User: The target is a BlaI/MecI/CopY family transcriptional regulator from an Omnitrophica bacterium.

Target sequence: MITLNKEELTPNETVVLSIIYELGEADVYDVLEYIKNEKDWQYTSVENFLSKLHAKGYVDRVKRSHRYRYKPKLPLGKVLGRVLDHLFRGILRDNPTPLVDYLLENRKLRPKDEKILRSLIDTVIQDDNKAE

Starting minibinder: MKKLSKKERKKAKRLFRQGAFLASEVIVRRRKKGKPVPEFVIGFLEIFYDGKAFFNEIFDEDSEELEYYKKILKEVKND

Structure prediction before any mutation:
Amino acid sequence: MITLNKEELTPNETVVLSIIYELGEADVYDVLEYIKNEKDWQYTSVENFLSKLHAKGYVDRVKRSHRYRYKPKLPLGKVLGRVLDHLFRGILRDNPTPLVDYLLENRKLRPKDEKILRSLIDTVIQDDNKAE
Amino acid sequence: MKKLSKKERKKAKRLFRQGAFLASEVIVRRRKKGKPVPEFVIGFLEIFYDGKAFFNEIFDEDSEELEYYKKILKEVKND
């Protein structure tokens, strides 16, 4: 069982992480170029966000051409599934089935939403074998 | 299933906000590039919105955050 970090992400760290998922692999300048029309960020700010993401275990990095290049450490499905898993374990005592049953019983979910919820839970359980 | 304690609600709120915001950012960025949005990402955000009965304990009523997610979900469904 892989132990994920438990550190919360700040909003800015989350924005940077989403950019890394979109780009696949990036250095600080790639992130700056991507966000230039949305945020007024400086090199040192982005470097700090990426350093924090690395320290929290959300990205890997390698040094190339005198700069770090970052990429996601975990598939996005695993990150989102871990949010659900943490909620289930902290509130529903290690069993996601009661949450799924509660949502289904309340009939607020459309049939396709039920399928999506079950798929997310299954992804958390099975994701250690392959990233998708 | 038991009701969430006050402490558990705060923790769940923080965790869901983190996940919902990440999911929403992924949706926005992929749509901006004309790329398909993975269905599991849309589903994660829909759990927040369509599952209000379960999650009313987590969020303040009529929060700006929930309206933002509603707008994103409406846009992605109308593609």

All structures and changes in binding here are predictions, not measurements.

Is predicted binding worse or better with p.Gln18Met + p.Arg30Gln + p.Phe54Leu in the binder?

Model: Far worse, with no reliable placement on the target. In the starting binder, Gln18 hydrogen-bonds to the backbone of target Leu9, Arg30 forms a salt bridge with target Glu22, and Phe54 rests on target Leu99. The edits remove a polar amide, a charge and a ring, and any could matter. The starting design remains the parent.

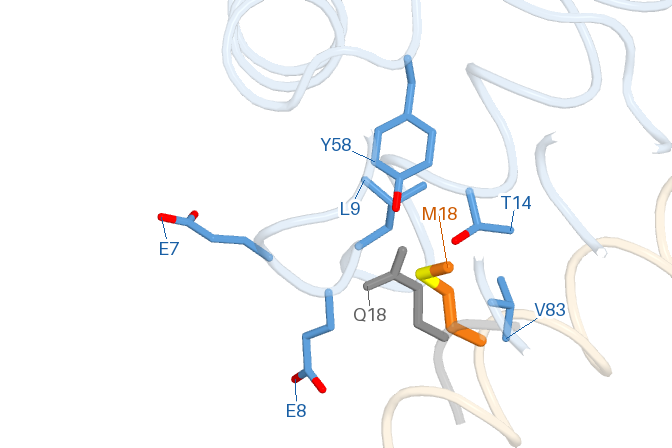
p.Gln18Met near target Glu8 and Leu9, with the old side chain gray, the new one orange and target residues blue. The close-ups each come from a single predicted structure, whose polar contacts are dashed; the discussion ignores those that don't recur across predictions.

User: How would you classify the predicted effect of p.Ile47Phe + p.Phe48Met on affinity: enhancing, neutral or detrimental?

Model: Enhancing. On the binder's second helix, Ile47 only grazes target Leu117, whereas Phe47 packs against both Leu103 and Leu117. Phe48 has no lasting contact, and Met48 just brushes target Leu84. The larger ring at 47 plausibly fills hydrophobic space, though the edits aren't tested apart. Both carry forward into the new parent.

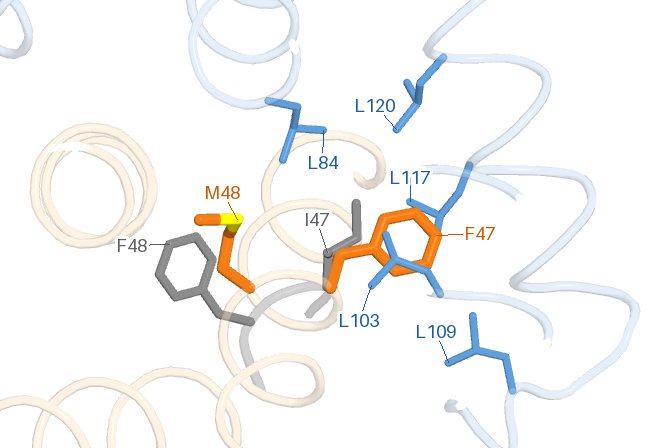
p.Ile47Phe + p.Phe48Met among target Leu84, Leu103 and Leu117.

User: Does p.Gly43Ala + p.Asp50Asn gain or lose predicted affinity compared with the parent?

Model: It gains affinity. Gly43 hardly reaches the target, while alanine, which also favors helices, sets a methyl against target Asp113 and Ile116. Asp50 contacts target Arg107; Asn50 instead leans on Lys108 and hydrogen-bonds to its backbone. Either change could help, and both join the parent.

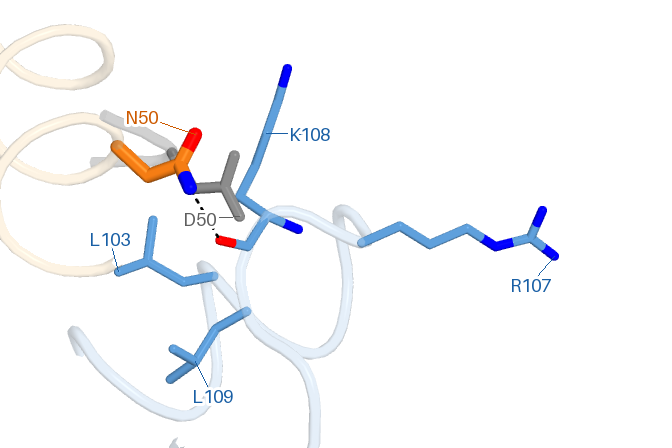
p.Asp50Asn beside target Arg107 and Lys108.

User: Going by the predictions, would I regret ordering p.Glu8Val + p.Glu39Trp + p.Val41Ile?

Model: Probably; predicted binding gets much worse. Binder Glu8 and Glu39 lose their salt bridges to target Arg93 and Lys112, and their replacements make only glancing contacts. Ile41 settles on target Leu76, but binder Phe40 loses both that leucine and Leu80. The added hydrophobic bulk apparently fails to repay these losses, so the parent stands.

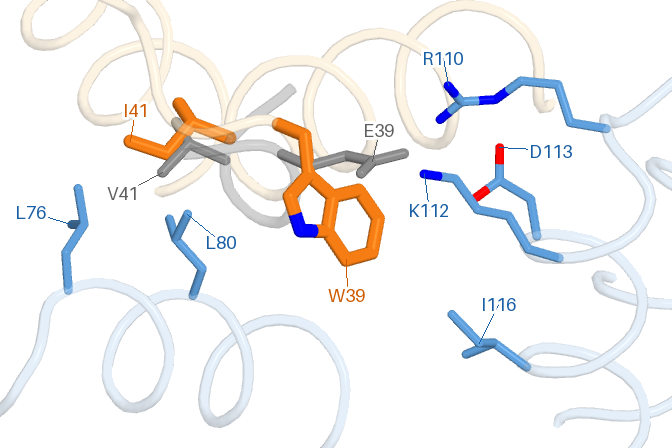
p.Glu39Trp + p.Val41Ile with target Leu76, Leu80, Lys112 and Ile116.

User: Is the interaction likely to be reinforced by p.Lys11Ile + p.Arg29Ile?

Model: No, likely badly undermined, and no convincing complex emerges. Binder Lys11 has little contact to lose, but Arg29, on the first helix, lies along target Ser18, Glu22 and Tyr34 and pairs with Glu38. Isoleucine has neither that reach nor that charge, making position 29 the likelier cause. Neither edit is kept.

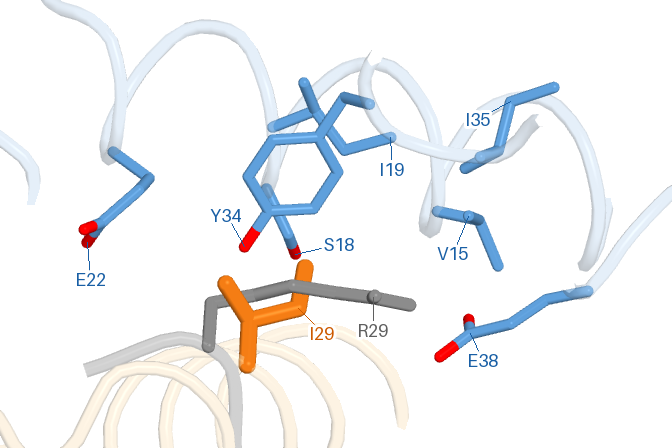
p.Arg29Ile with target Ser18, Glu22, Tyr34 and Glu38.

User: Which word fits the predicted binding of p.Gln18Tyr + p.Arg29Val: stronger or weaker?

Model: Weaker, by a wide margin, and again without a dependable pose. Valine cannot reproduce Arg29's salt bridge to target Glu38, and a bulky ring replaces the glutamine that hydrogen-bonds to target Glu8. Suspicion of position 29 grows, but Tyr18 may contribute. The parent is unchanged.

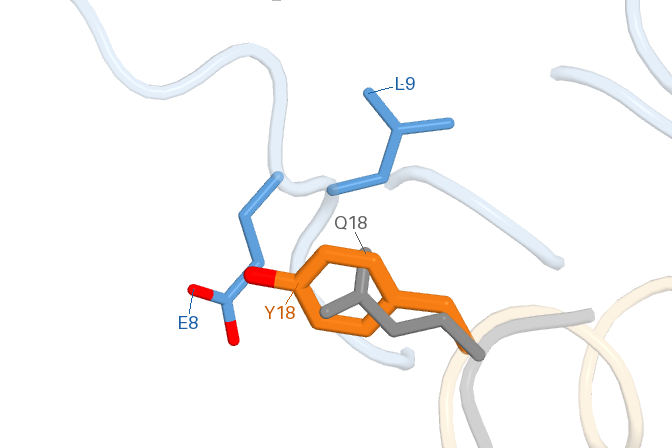
p.Gln18Tyr near target Glu8 and Leu9, with the mutant overlaid on the parent's pose.

User: Is binding expected to be worse or better with p.Lys11Tyr + p.Phe44Asn?

Model: Much worse. Binder Phe44 covers target Leu80, Val83 and Leu84, while Asn44 reaches only Leu80. A small polar amide probably suits this greasy patch poorly. Tyr11 picks up target Ile2 and Ile91, but binder Asn50 loses its hold on target Lys108. The mutant is dropped.

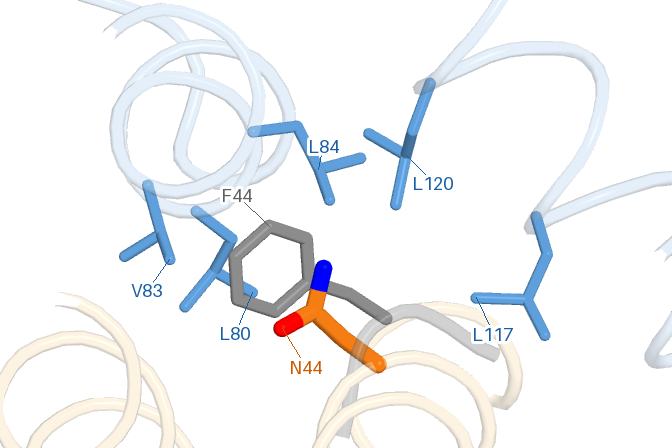
p.Phe44Asn facing target Leu80, Val83 and Leu84.

User: Is p.Phe21Tyr + p.Glu25Asn + p.Asn50Asp predicted to be enhancing, neutral or detrimental?

Model: Detrimental. Tyr21 keeps the ring's contacts with target Pro11 and Thr14 and adds Val15, but the shorter Asn25 largely withdraws from Val15. Asp50 loses the hydrogen bond to target Lys108's backbone, perhaps because aspartate lacks asparagine's side-chain donor. Binder Phe47 also slips off target Phe88. The blame can't be divided, and the parent stays.

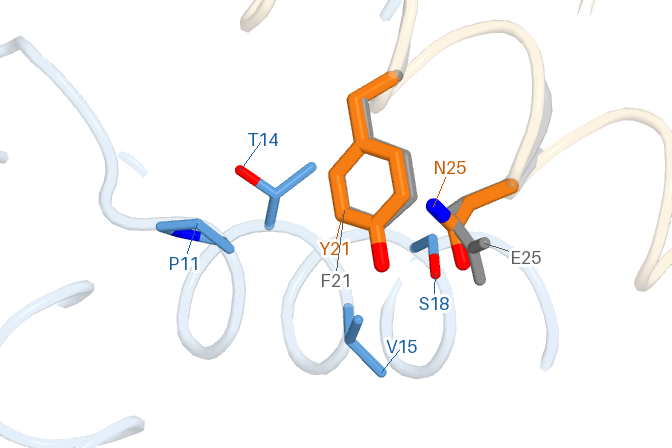
p.Phe21Tyr + p.Glu25Asn near target Pro11, Thr14, Val15 and Ser18.

User: Does the model have p.Glu8Lys + p.Glu25Asn + p.Lys33Arg gaining or losing affinity?

Model: Gaining. Binder Lys33 simply rests on target Glu22 and Tyr34, whereas Arg33 engages Glu22 through both a salt bridge and a backbone hydrogen bond, as its branched, charged tip allows. That may outweigh Lys8 giving up the bridge to target Arg93 and Asn25 loosening from target Val15, though no edit is isolated. All three enter the parent.

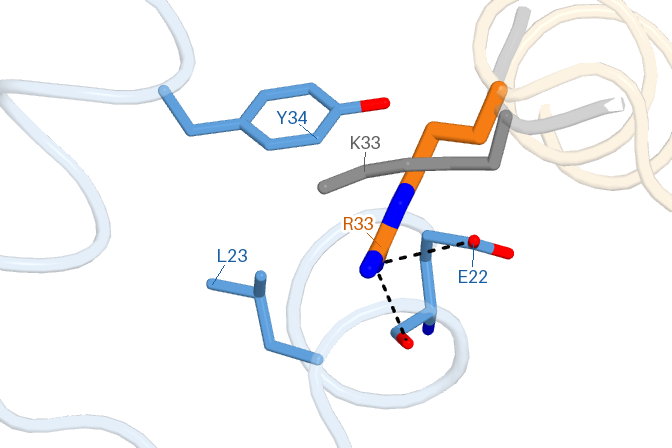
p.Lys33Arg beside target Glu22 and Tyr34.

User: Would the predictions make me regret ordering p.Lys8Glu + p.Phe21Asn + p.Asn50Asp?

Model: Probably; binding is predicted to worsen. Binder Phe21 spans target Pro11, Thr14 and Val15, but the smaller Asn21 retains only Thr14. Asp50 touches target Leu103 and Lys108 yet again lacks the backbone hydrogen bond, and restoring binder Glu8 doesn't restore its salt bridge. The lost ring and hydrogen bond are plausible causes. The parent holds.

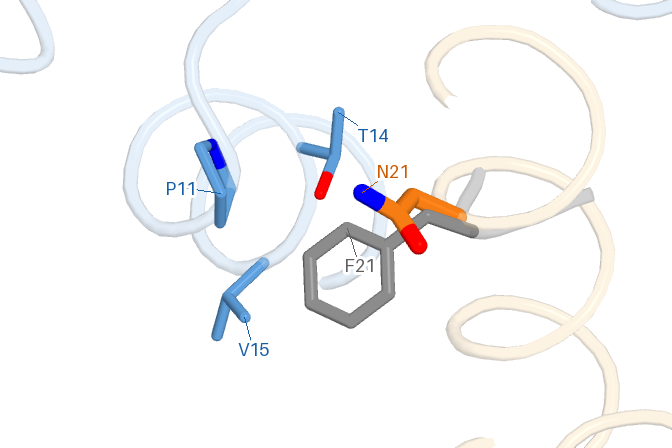
p.Phe21Asn against target Pro11, Thr14 and Val15.

User: Is p.Arg14Lys + p.Leu22Tyr likely to reinforce the interaction?

Model: No, it likely undermines it severely. Binder Leu22 sits on target Thr14 and Leu80, and Tyr22 spreads further, onto Leu17, Ser18, Tyr21, Leu76 and Val79. However, Lys14 fails to keep arginine's salt bridge to target Glu8, and binder Asn50 loses its hydrogen bond. The larger ring may shift the binder rather than seat it better. Both edits are discarded.

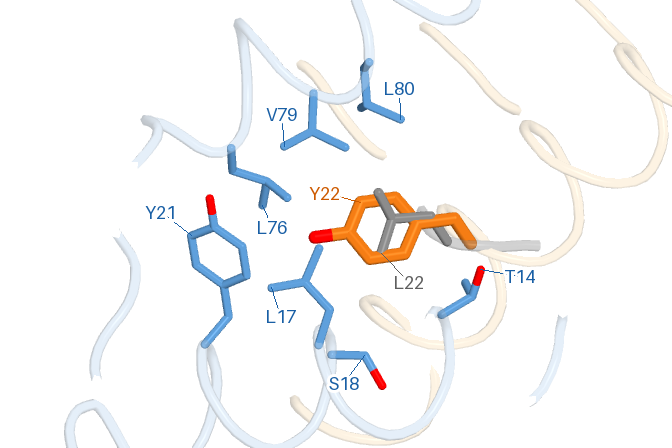
p.Leu22Tyr amid target Thr14, Leu17, Tyr21, Leu76 and Leu80.

User: Is modelled binding stronger or weaker with p.Arg29Val + p.Phe47Trp?

Model: Far weaker, with no trustworthy pose. Binder Phe47 by now nestles among target Leu84, Phe88, Leu99, Leu103 and Leu117, where tryptophan might be too large. But Arg29 and its salt bridge are also gone, as in earlier mutants that lose their pose, so tryptophan can't be judged separately. The parent remains.

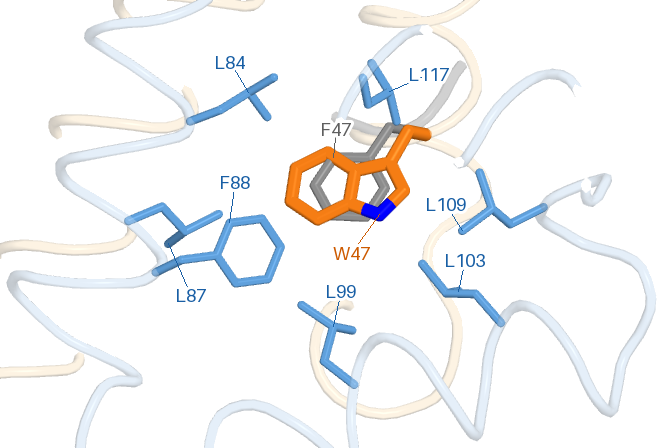
p.Phe47Trp among target Leu84, Phe88, Leu99, Leu103 and Leu117, with the mutant overlaid on the parent's pose.

User: Is predicted binding worse or better with p.Arg14Leu + p.Val26Ala + p.Arg30Ile?

Model: Far worse, and the binder's position becomes uncertain. Its Arg14 and Arg30 pair with target Glu8 and Glu22, which uncharged replacements cannot do, and alanine shortens the side chain resting on target Leu76. The first helix seems to depend on matching these acidic residues. Nothing carries forward.

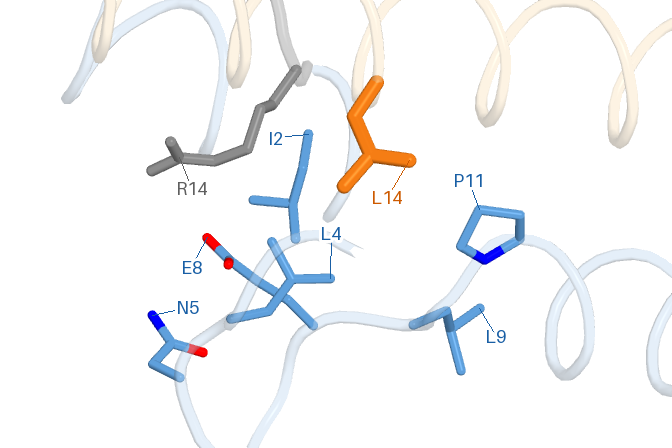
p.Arg14Leu near target Glu8, Leu9 and Pro11.

User: How does the prediction class p.Lys11Val + p.Asn25Met + p.Ala43Phe: enhancing, neutral or detrimental?

Model: Strongly detrimental. Val11 still meets target Ile91, and Met25 stays as marginal as asparagine. Phe43, despite its size, loses alanine's contact with target Ile116, while nearby binder Glu39 parts from target Lys112 and Ile116. This suggests too little room for a ring at 43. The parent is retained.

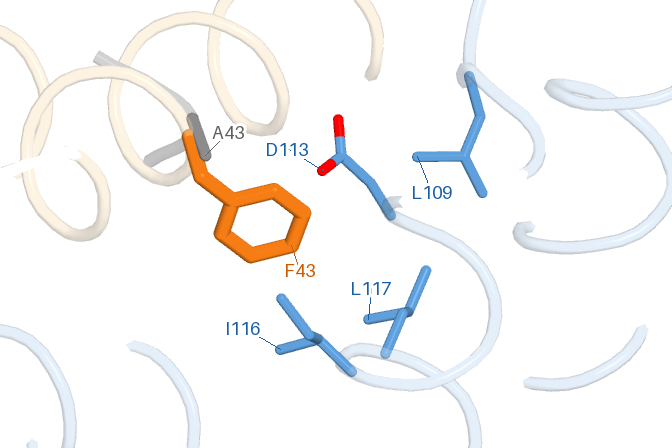
p.Ala43Phe beside target Asp113, Ile116 and Leu117.

User: Is p.Ala12Met + p.Val26Lys expected to gain or lose affinity?

Model: It is expected to lose a great deal. Met12 and Lys26 keep the same target partners, Ile91 and Leu76, and other first-helix contacts come and go, so the contacts don't clearly explain it. Putting a charge against a leucine is one possible cost. The parent stays in place.

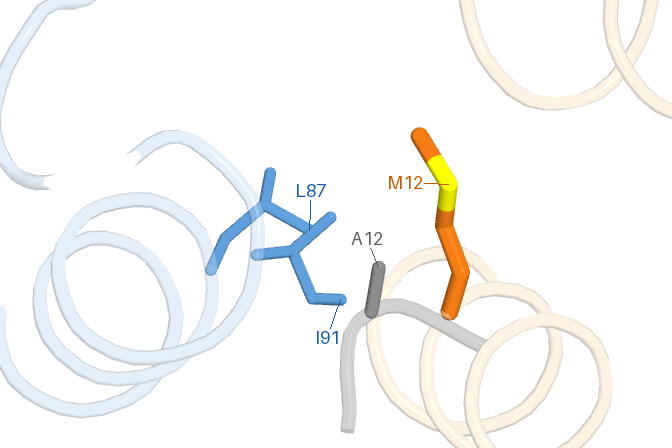
p.Ala12Met next to target Leu87 and Ile91.

User: On predicted binding, is p.Gly19Phe + p.Leu22Tyr + p.Glu39Phe an order I'd regret?

Model: Probably; it comes out much worse, without a credible bound arrangement. Binder Gly19 skims target Val83 and Leu22 lies on target Thr14 and Leu80, so two new rings may crowd this face. Phe39 also removes the salt bridge to target Lys112. None is kept.

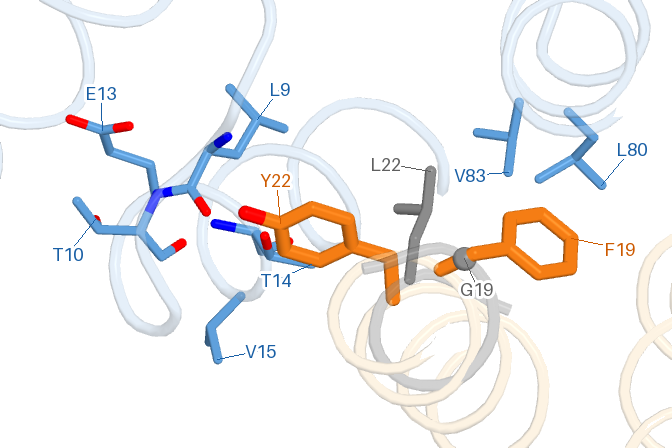
p.Leu22Tyr + p.Gly19Phe near target Thr14, Leu80 and Val83, with the mutant overlaid on the parent's pose.

User: Which design is best overall, and what does this target want?

Model: The best carries p.Glu8Lys + p.Glu25Asn + p.Lys33Arg + p.Gly43Ala + p.Ile47Phe + p.Phe48Met + p.Asp50Asn. It is predicted to bind far better than the start, with a confidently modelled interface.

Final sequence: MKKLSKKKRKKAKRLFRQGAFLASNVIVRRRKRGKPVPEFVIAFLEFMYNGKAFFNEIFDEDSEELEYYKKILKEVKND

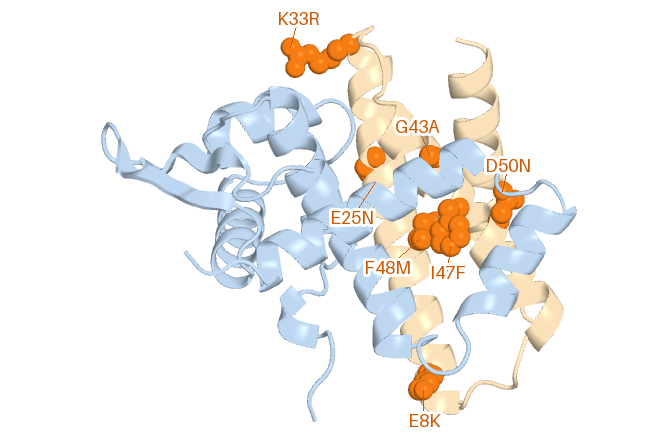
The final complex, with the target pale blue, the binder pale orange and side chains that differ from the start as orange spheres.

The predictions favor a hydrophobic center with charged partners around it. On the binder's second helix, Phe40, Phe44, Phe47 and Phe54 cover the target's leucine-rich surface, with small Ala43 against target Ile116, Glu39 pairing with target Lys112, and Asn50 bonding to target Lys108's backbone.

On the first helix, they favor hydrophobic Leu15, Phe21, Leu22 and Val26, plus arginines facing target glutamates: Arg14 for Glu8, Arg29 for Glu38, and Arg30 and Arg33 for Glu22.

Since every mutant combines edits, individual roles remain inferences. Still, the predictions argue against replacing those arginines, especially Arg29, putting asparagine in place of Phe21 or Phe44, or adding rings at 19, 22, 39 or 43.